The binder covered a helix and the neighbouring strand edge of an OmpA-like domain-containing protein from Gammaproteobacteria, a largely hydrophobic surface bordered by charged side chains.

Target sequence: MLTNVASGRASLDPDFFDVITRITDVVAETPGNIVVAGHTDNIPISTQRFRSNWELSSARAVTVVHAMLSNSDLDPARVLIEGHADSNPLAPNDSRENRAKNRRVELVIERGQDEESGEVLNVSE

Starting binder, a 92-residue minibinder: MSEFFKVKEEEGGSYSVDFMYRLFRRIMERLEEFLEKEGIDPEKVKVRLSIPPDVPKSELGKDKPIPVYIEVEGIDDEKALAFFKKVVKEVQ

Structure prediction before any mutation:
Amino acid sequence: MLTNVASGRASLDPDFFDVITRITDVVAETPGNIVVAGHTDNIPISTQRFRSNWELSSARAVTVVHAMLSNSDLDPARVLIEGHADSNPLAPNDSRENRAKNRRVELVIERGQDEESGEVLNVSE
Amino acid sequence: MSEFFKVKEEEGGSYSVDFMYRLFRRIMERLEEFLEKEGIDPEKVKVRLSIPPDVPKSELGKDKPIPVYIEVEGIDDEKALAFFKKVVKEVQ
Repeated sequence: MLTNVASGRASLDPDFFDVITRITDVVAETPGNIVVAGHTDNIPISTQRFRSNWELSSARAVTVVHAMLSNSDLDPARVLIEGHADSNPLAPNDSRENRAKNRRVELVIERGQDEESGEVLNVSE
Repeated sequence: MSEFFKVKEEEGGSYSVDFMYRLFRRIMERLEEFLEKEGIDPEKVKVRLSIPPDVPKSELGKDKPIPVYIEVEGIDDEKALAFFKKVVKEVQ
């Protein structure tokens, strides 16, 4: 089996768990919603585990979210999962190096939730 | 984008998990102040991390460069580069 056997089950490589854990510590302490978006290169896949790059990219995102939620300080309600397949490449799929850049999970932290001025009922004391 | 990669490559041979953590934390700590100073609407700004889960496990870990890329969207490229360079100096 390839070194990707754990990744083939949509599991992260164990060496990446330390990275994800460290990123999650920061994310748990910051405000905003978090999008976890999985991506593939343009090489079509069809395996017993994953029938398409849509399934693979979605499963990658799920695996990362599972790792992040091992930190109980991260509120699950902040998290949205996306699978993009090869529809949103970071680099052209024209070399092995560029395809490797496209095989990724992105964490997108949105900053636009800092206003709490809302409707205030005037309630006499 | 190419300026963002150049900054990482200048530091790139010696990234550790601890350095990546301190860098990312400082970026998030400084970002709100920077946006306010520059008059940038926070709702237009996103912080994006790119993590390559398919990289062979033997090439990653505490003692090797971590291929994690950090980008701040919604800011002019020159301002973003200056911000990253300043934050990197603070973490070093």

The binder's first strand paired with the target strand at V105, L107 and I109, while its second helix lay against target V19, R22, I23 and V26. All structures and binding effects described here were computed, not measured.

## Trial 1: strand end

The substitutions were I51->L and P53->I. Binder I51, in the first strand, touched target F16 and I20, and P53, just beyond it, touched R104 and V105. The pair was predicted to bind more tightly and became the running best. L51 stayed on F16, while I53 added target L12, R60 and a backbone hydrogen bond to R103. Proline lacks an amide hydrogen, so replacing it may have extended the strand pairing.

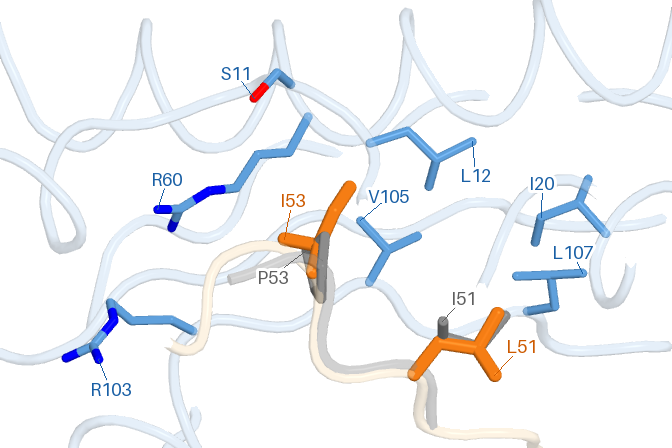
P53->I and I51->L near target L12, I20, R60 and R103, with old side chains gray, new ones orange and target residues blue. Dashes in these pictures mark polar contacts in a single prediction; the text follows the consensus of the predictions, so the two can differ.

## Trial 2: two loops

E43->S and K57->L changed a binder residue touching target G112 and one without a steady contact. Predicted binding was about the same, so neither was kept. S43 added target Q113 and L57 reached D15 and F16, but these peripheral contacts apparently counted for little.

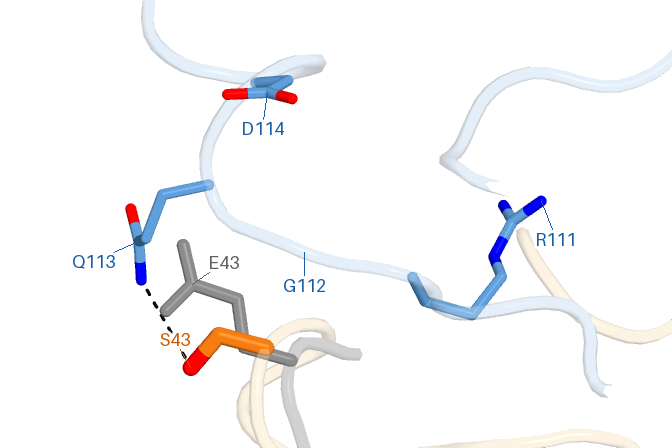
E43->S beside target R111, G112 and Q113.

## Trial 3: positions 51 and 53

Next came L51->F and I53->V, where leucine touched target F16 and isoleucine touched L12, R60, R104 and V105. The prediction hardly moved, and the running best stood. F51 shifted to target V19, I20 and L107, and V53 lost L12. Both backbone hydrogen bonds survived, suggesting some latitude in side-chain shape while the pairing held.

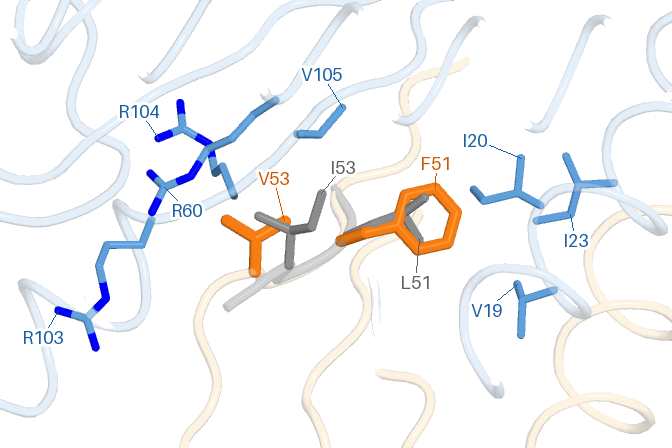
L51->F and I53->V among target V19, I20, R60 and R103.

## Trial 4: positions 9, 48 and 66

This trial combined E9->A, R48->M and I66->V. Binder E9 had no steady contact, R48 lay on target V108 and formed a salt bridge with E106, and the loop residue I66 touched F16. The design was predicted to bind more weakly and was dropped. V66 still touched F16, but M48 kept only V108, making the lost salt bridge the likeliest cause.

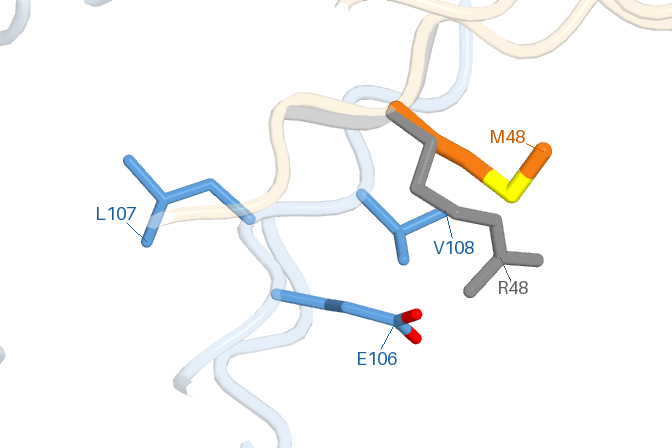
R48->M opposite target E106 and V108.

## Trial 5: helix and loop

M20->A shortened a second-helix side chain resting on target V19 and I23, and P42->N replaced a loop proline against R111. With predicted binding essentially unchanged, neither went forward. A20 lost its contacts and N42 hydrogen-bonded to R111. Either the effects cancelled or the methionine contributed little.

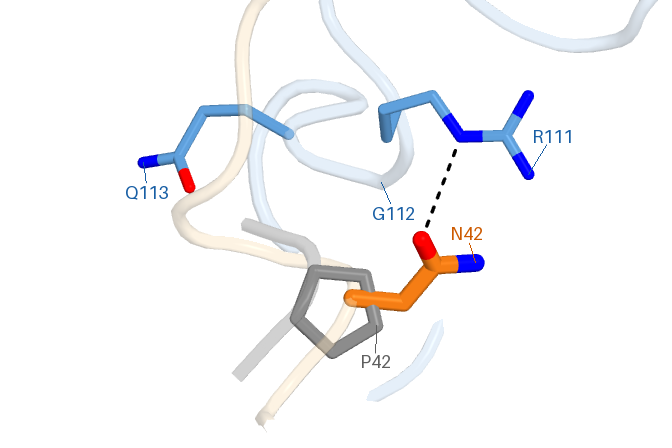
P42->N beside target R111 and G112.

## Trial 6: positions 20 and 66

M20->Q and I66->F altered the binder residues touching target V19 and I23, and F16, respectively. The variant was predicted to bind about as well and was set aside. Q20 made no steady contact, while F66 spread over target D13, D15 and F16. Again, M20 seemed dispensable, unless the larger ring compensated.

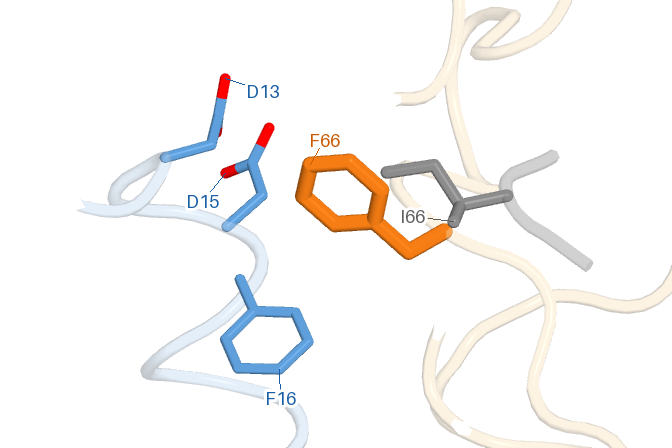
I66->F near target D13, D15 and F16.

## Trial 7: two charged residues

R48->Q and D54->A replaced binder residues that formed salt bridges, the first with target E106 and the second with R60 and R103. Weaker binding was predicted, and the running best stayed. Q48 still hydrogen-bonded to E106, and A54 merely touched R60. Losing charge complementarity probably hurt, though the two sites' shares could not be separated.

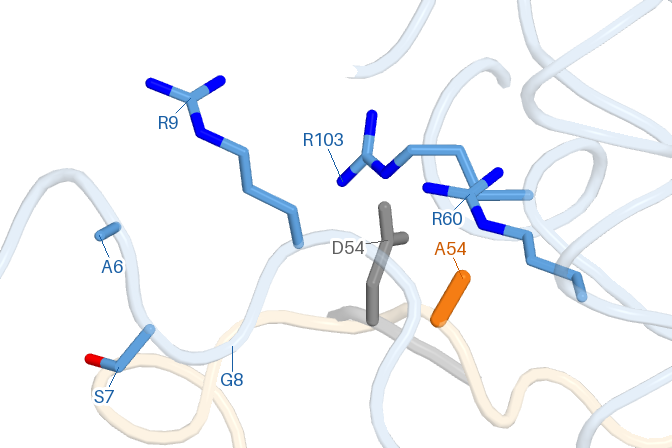
D54->A near target R60 and R103.

## Trial 8: positions 32, 66 and 81

The substitutions were E32->D, I66->H and L81->K. Binder E32, on the second helix, grazed target R111, I66 touched F16, and L81, on the third helix, had no steady contact. This design was predicted to bind more tightly, and all three were carried into the new running best. D32 formed a salt bridge with R111, H66 touched D15 as well as F16, and K81 remained off the interface. Histidine may suit a spot with both acidic and aromatic neighbours, but no substitution was isolated.

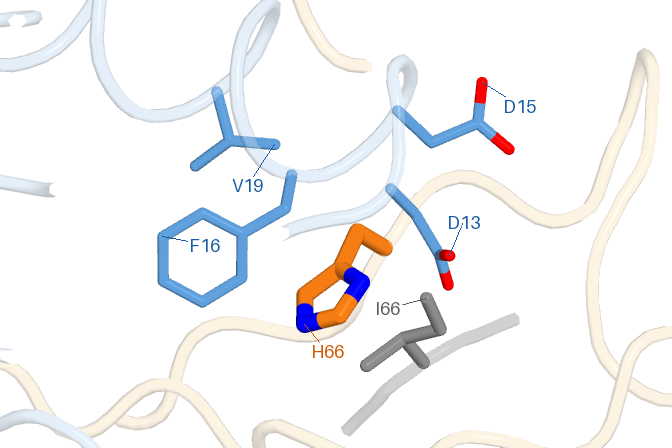
I66->H beside target D15 and F16.

## Trial 9: positions 20, 50 and 77

M20->K came with S50->A and D77->N. Binder M20 touched target V19 and I23, S50 brushed L90 and R104 through E106, and D77 had no steady partner. The combination was predicted to bind more weakly and was discarded. K20 lost the methionine's contacts, A50 and N77 changed little locally, and binder L51, H66 and V68 lost some packing. Since alanine and glutamine had been tolerated at 20, placing a charge beside the hydrophobic patch may have been the problem.

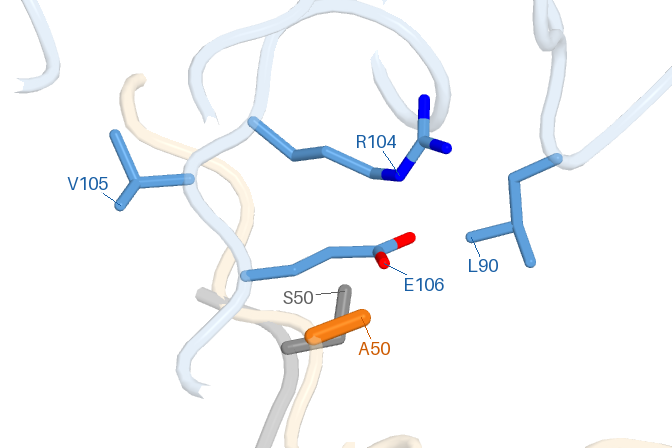
S50->A near target L90, R104 and E106.

## Trial 10: positions 21 and 60

Y21->H and L60->V replaced a binder tyrosine lying on target R22 and V26 and a loop leucine skimming D13 and D15. No real change in binding was predicted, and neither was retained. H21 kept only R22 and V60 had no steady contact, so the lost packing was probably minor.

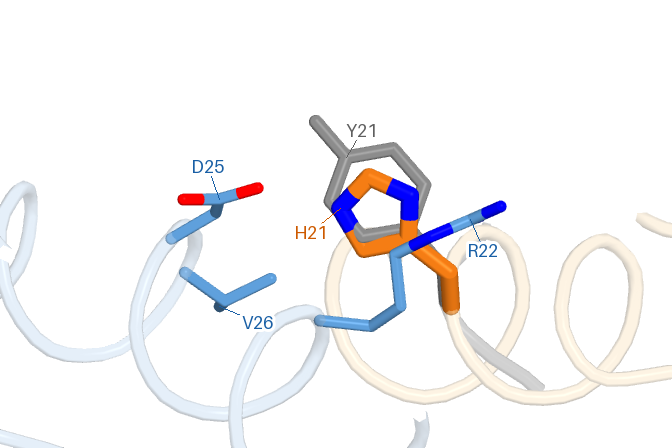
Y21->H beside target R22 and V26.

## Trial 11: loop and strand

P42->S and L49->V changed binder residues packed against target R111 and G112, and I23 and L107, respectively. Predicted binding stayed level, leaving the running best in place. S42 barely reached its neighbours, and V49 lost its packing but kept the backbone hydrogen bond to L107, perhaps the more important interaction.

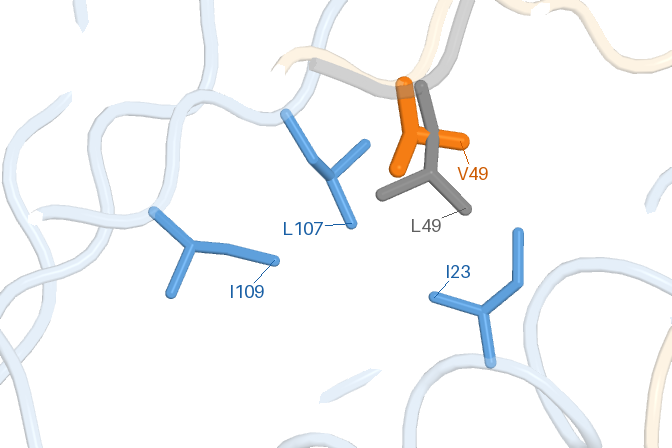
L49->V near target I23 and L107.

## Trial 12: positions 10 and 32

E10->K changed a binder residue without steady contacts, and D32->E changed the aspartate paired with target R111. The variant was predicted to bind much as before and was not kept. K10 found no partner and E32 only grazed R111, suggesting that this salt bridge explained little of the gain in trial 8.

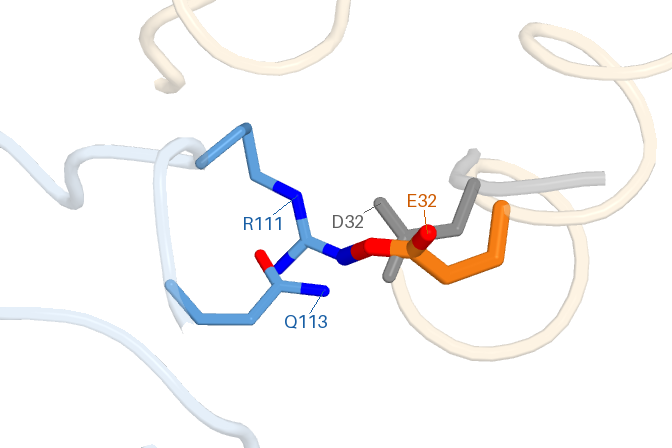
D32->E near target R111 and Q113.

## Trial 13: adjacent strand residues

R48->L and L49->M replaced the binder arginine on target E106 and V108 and the leucine on I23 and L107. Binding was predicted to weaken, so both were dropped. L48 packed on the same residues without a salt bridge, while M49 kept I23 and its backbone bond but lost packing on L107. Every replacement of R48 had now accompanied a setback, pointing to its charge, although it was never changed alone.

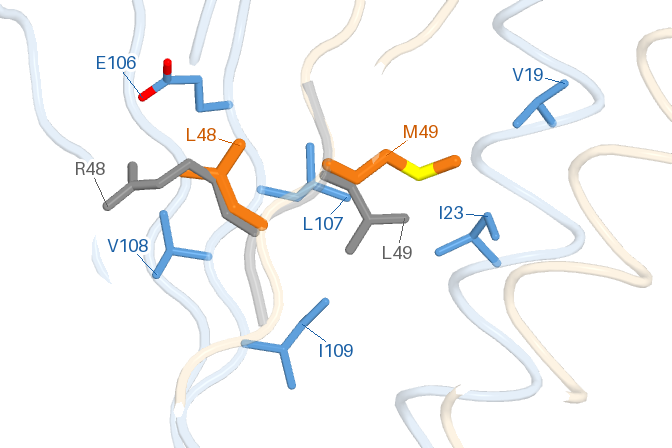
L49->M and R48->L against target I23, E106, L107 and V108.

## Trial 14: second helix

This trial joined M20->Q, Y21->I and D32->E, at binder residues touching target V19 and I23, R22 and V26, and R111, respectively. The prediction was little changed, and the running best remained. Q20 lost contact, I21 traded V26 for I23, and E32 this time formed the salt bridge. These helix positions appeared fairly permissive.

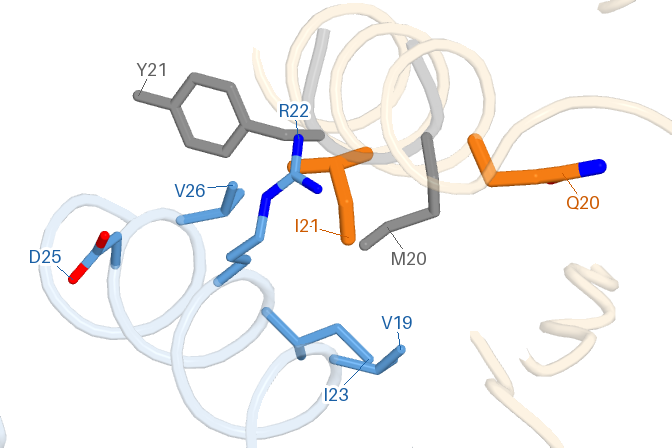
Y21->I and M20->Q facing target V19, R22, I23 and V26.

## Trial 15: positions 31 and 51

L31->M and L51->I altered one binder leucine against target R111 and another among F16, V19, I20 and I23. Comparable binding was predicted, and neither was adopted. M31 barely met R111, while I51 kept F16, V19 and its backbone bond. That the original isoleucine served about as well suggests position 53 drove the gain in trial 1.

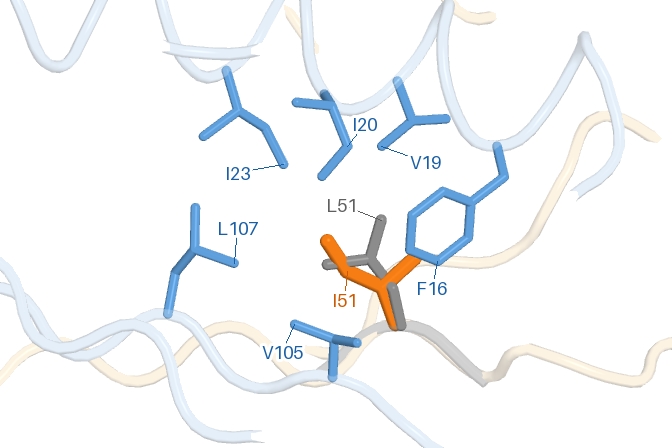
L51->I among target F16, V19, I20 and I23.

## Trial 16: positions 47 and 53

V47->W and I53->Y introduced aromatic side chains. Binder V47 hydrogen-bonded through its backbone to target I109, and I53 touched F16, R60, R103 and R104. The design was predicted to bind far more weakly and was rejected. Both backbone bonds persisted, and Y53 reached target R9 through L12, hydrogen-bonding to the backbone of A10 and S11, while binder M20 and P42 lost packing. The added contacts do not explain so large a drop; either bulky ring may have strained the fit.

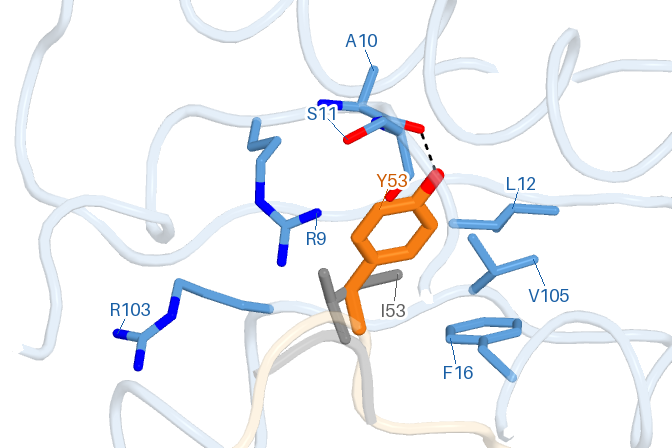
I53->Y near target R9, A10, S11, L12 and F16.

## What the target wants

The overall best came from trial 8 and carried E32->D, I51->L, P53->I, I66->H and L81->K. It was predicted, with a confidently modelled interface, to bind far more tightly than the start.

Final binder: MSEFFKVKEEEGGSYSVDFMYRLFRRIMERLDEFLEKEGIDPEKVKVRLSLPIDVPKSELGKDKPHPVYIEVEGIDDEKAKAFFKKVVKEVQ

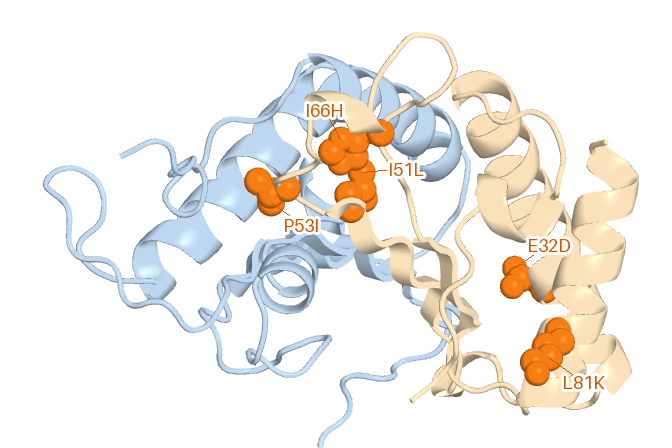
The whole final complex, target pale blue and binder pale orange, with side chains that differ from the start as orange spheres.

The predictions favor continuous backbone pairing from binder positions 45, 47, 49, 51 and 53 to target R111, I109, L107, V105 and R103. Position 53 suited isoleucine or valine, and 51 accepted leucine, isoleucine or phenylalanine against the target helix. Binder F24 and M28 covered the hydrophobic surface around target V26, though neither was varied.

At the edges, the predictions favor arginine at 48 opposite target E106 and, less certainly, aspartate at 54 near R103 and histidine at 66 beside D15 and F16. Binder positions 21, 31, 32 and 42 were forgiving. They argue against an uncharged residue at 48, large aromatics at 47 and 53 together, and possibly proline at 53 or lysine at 20.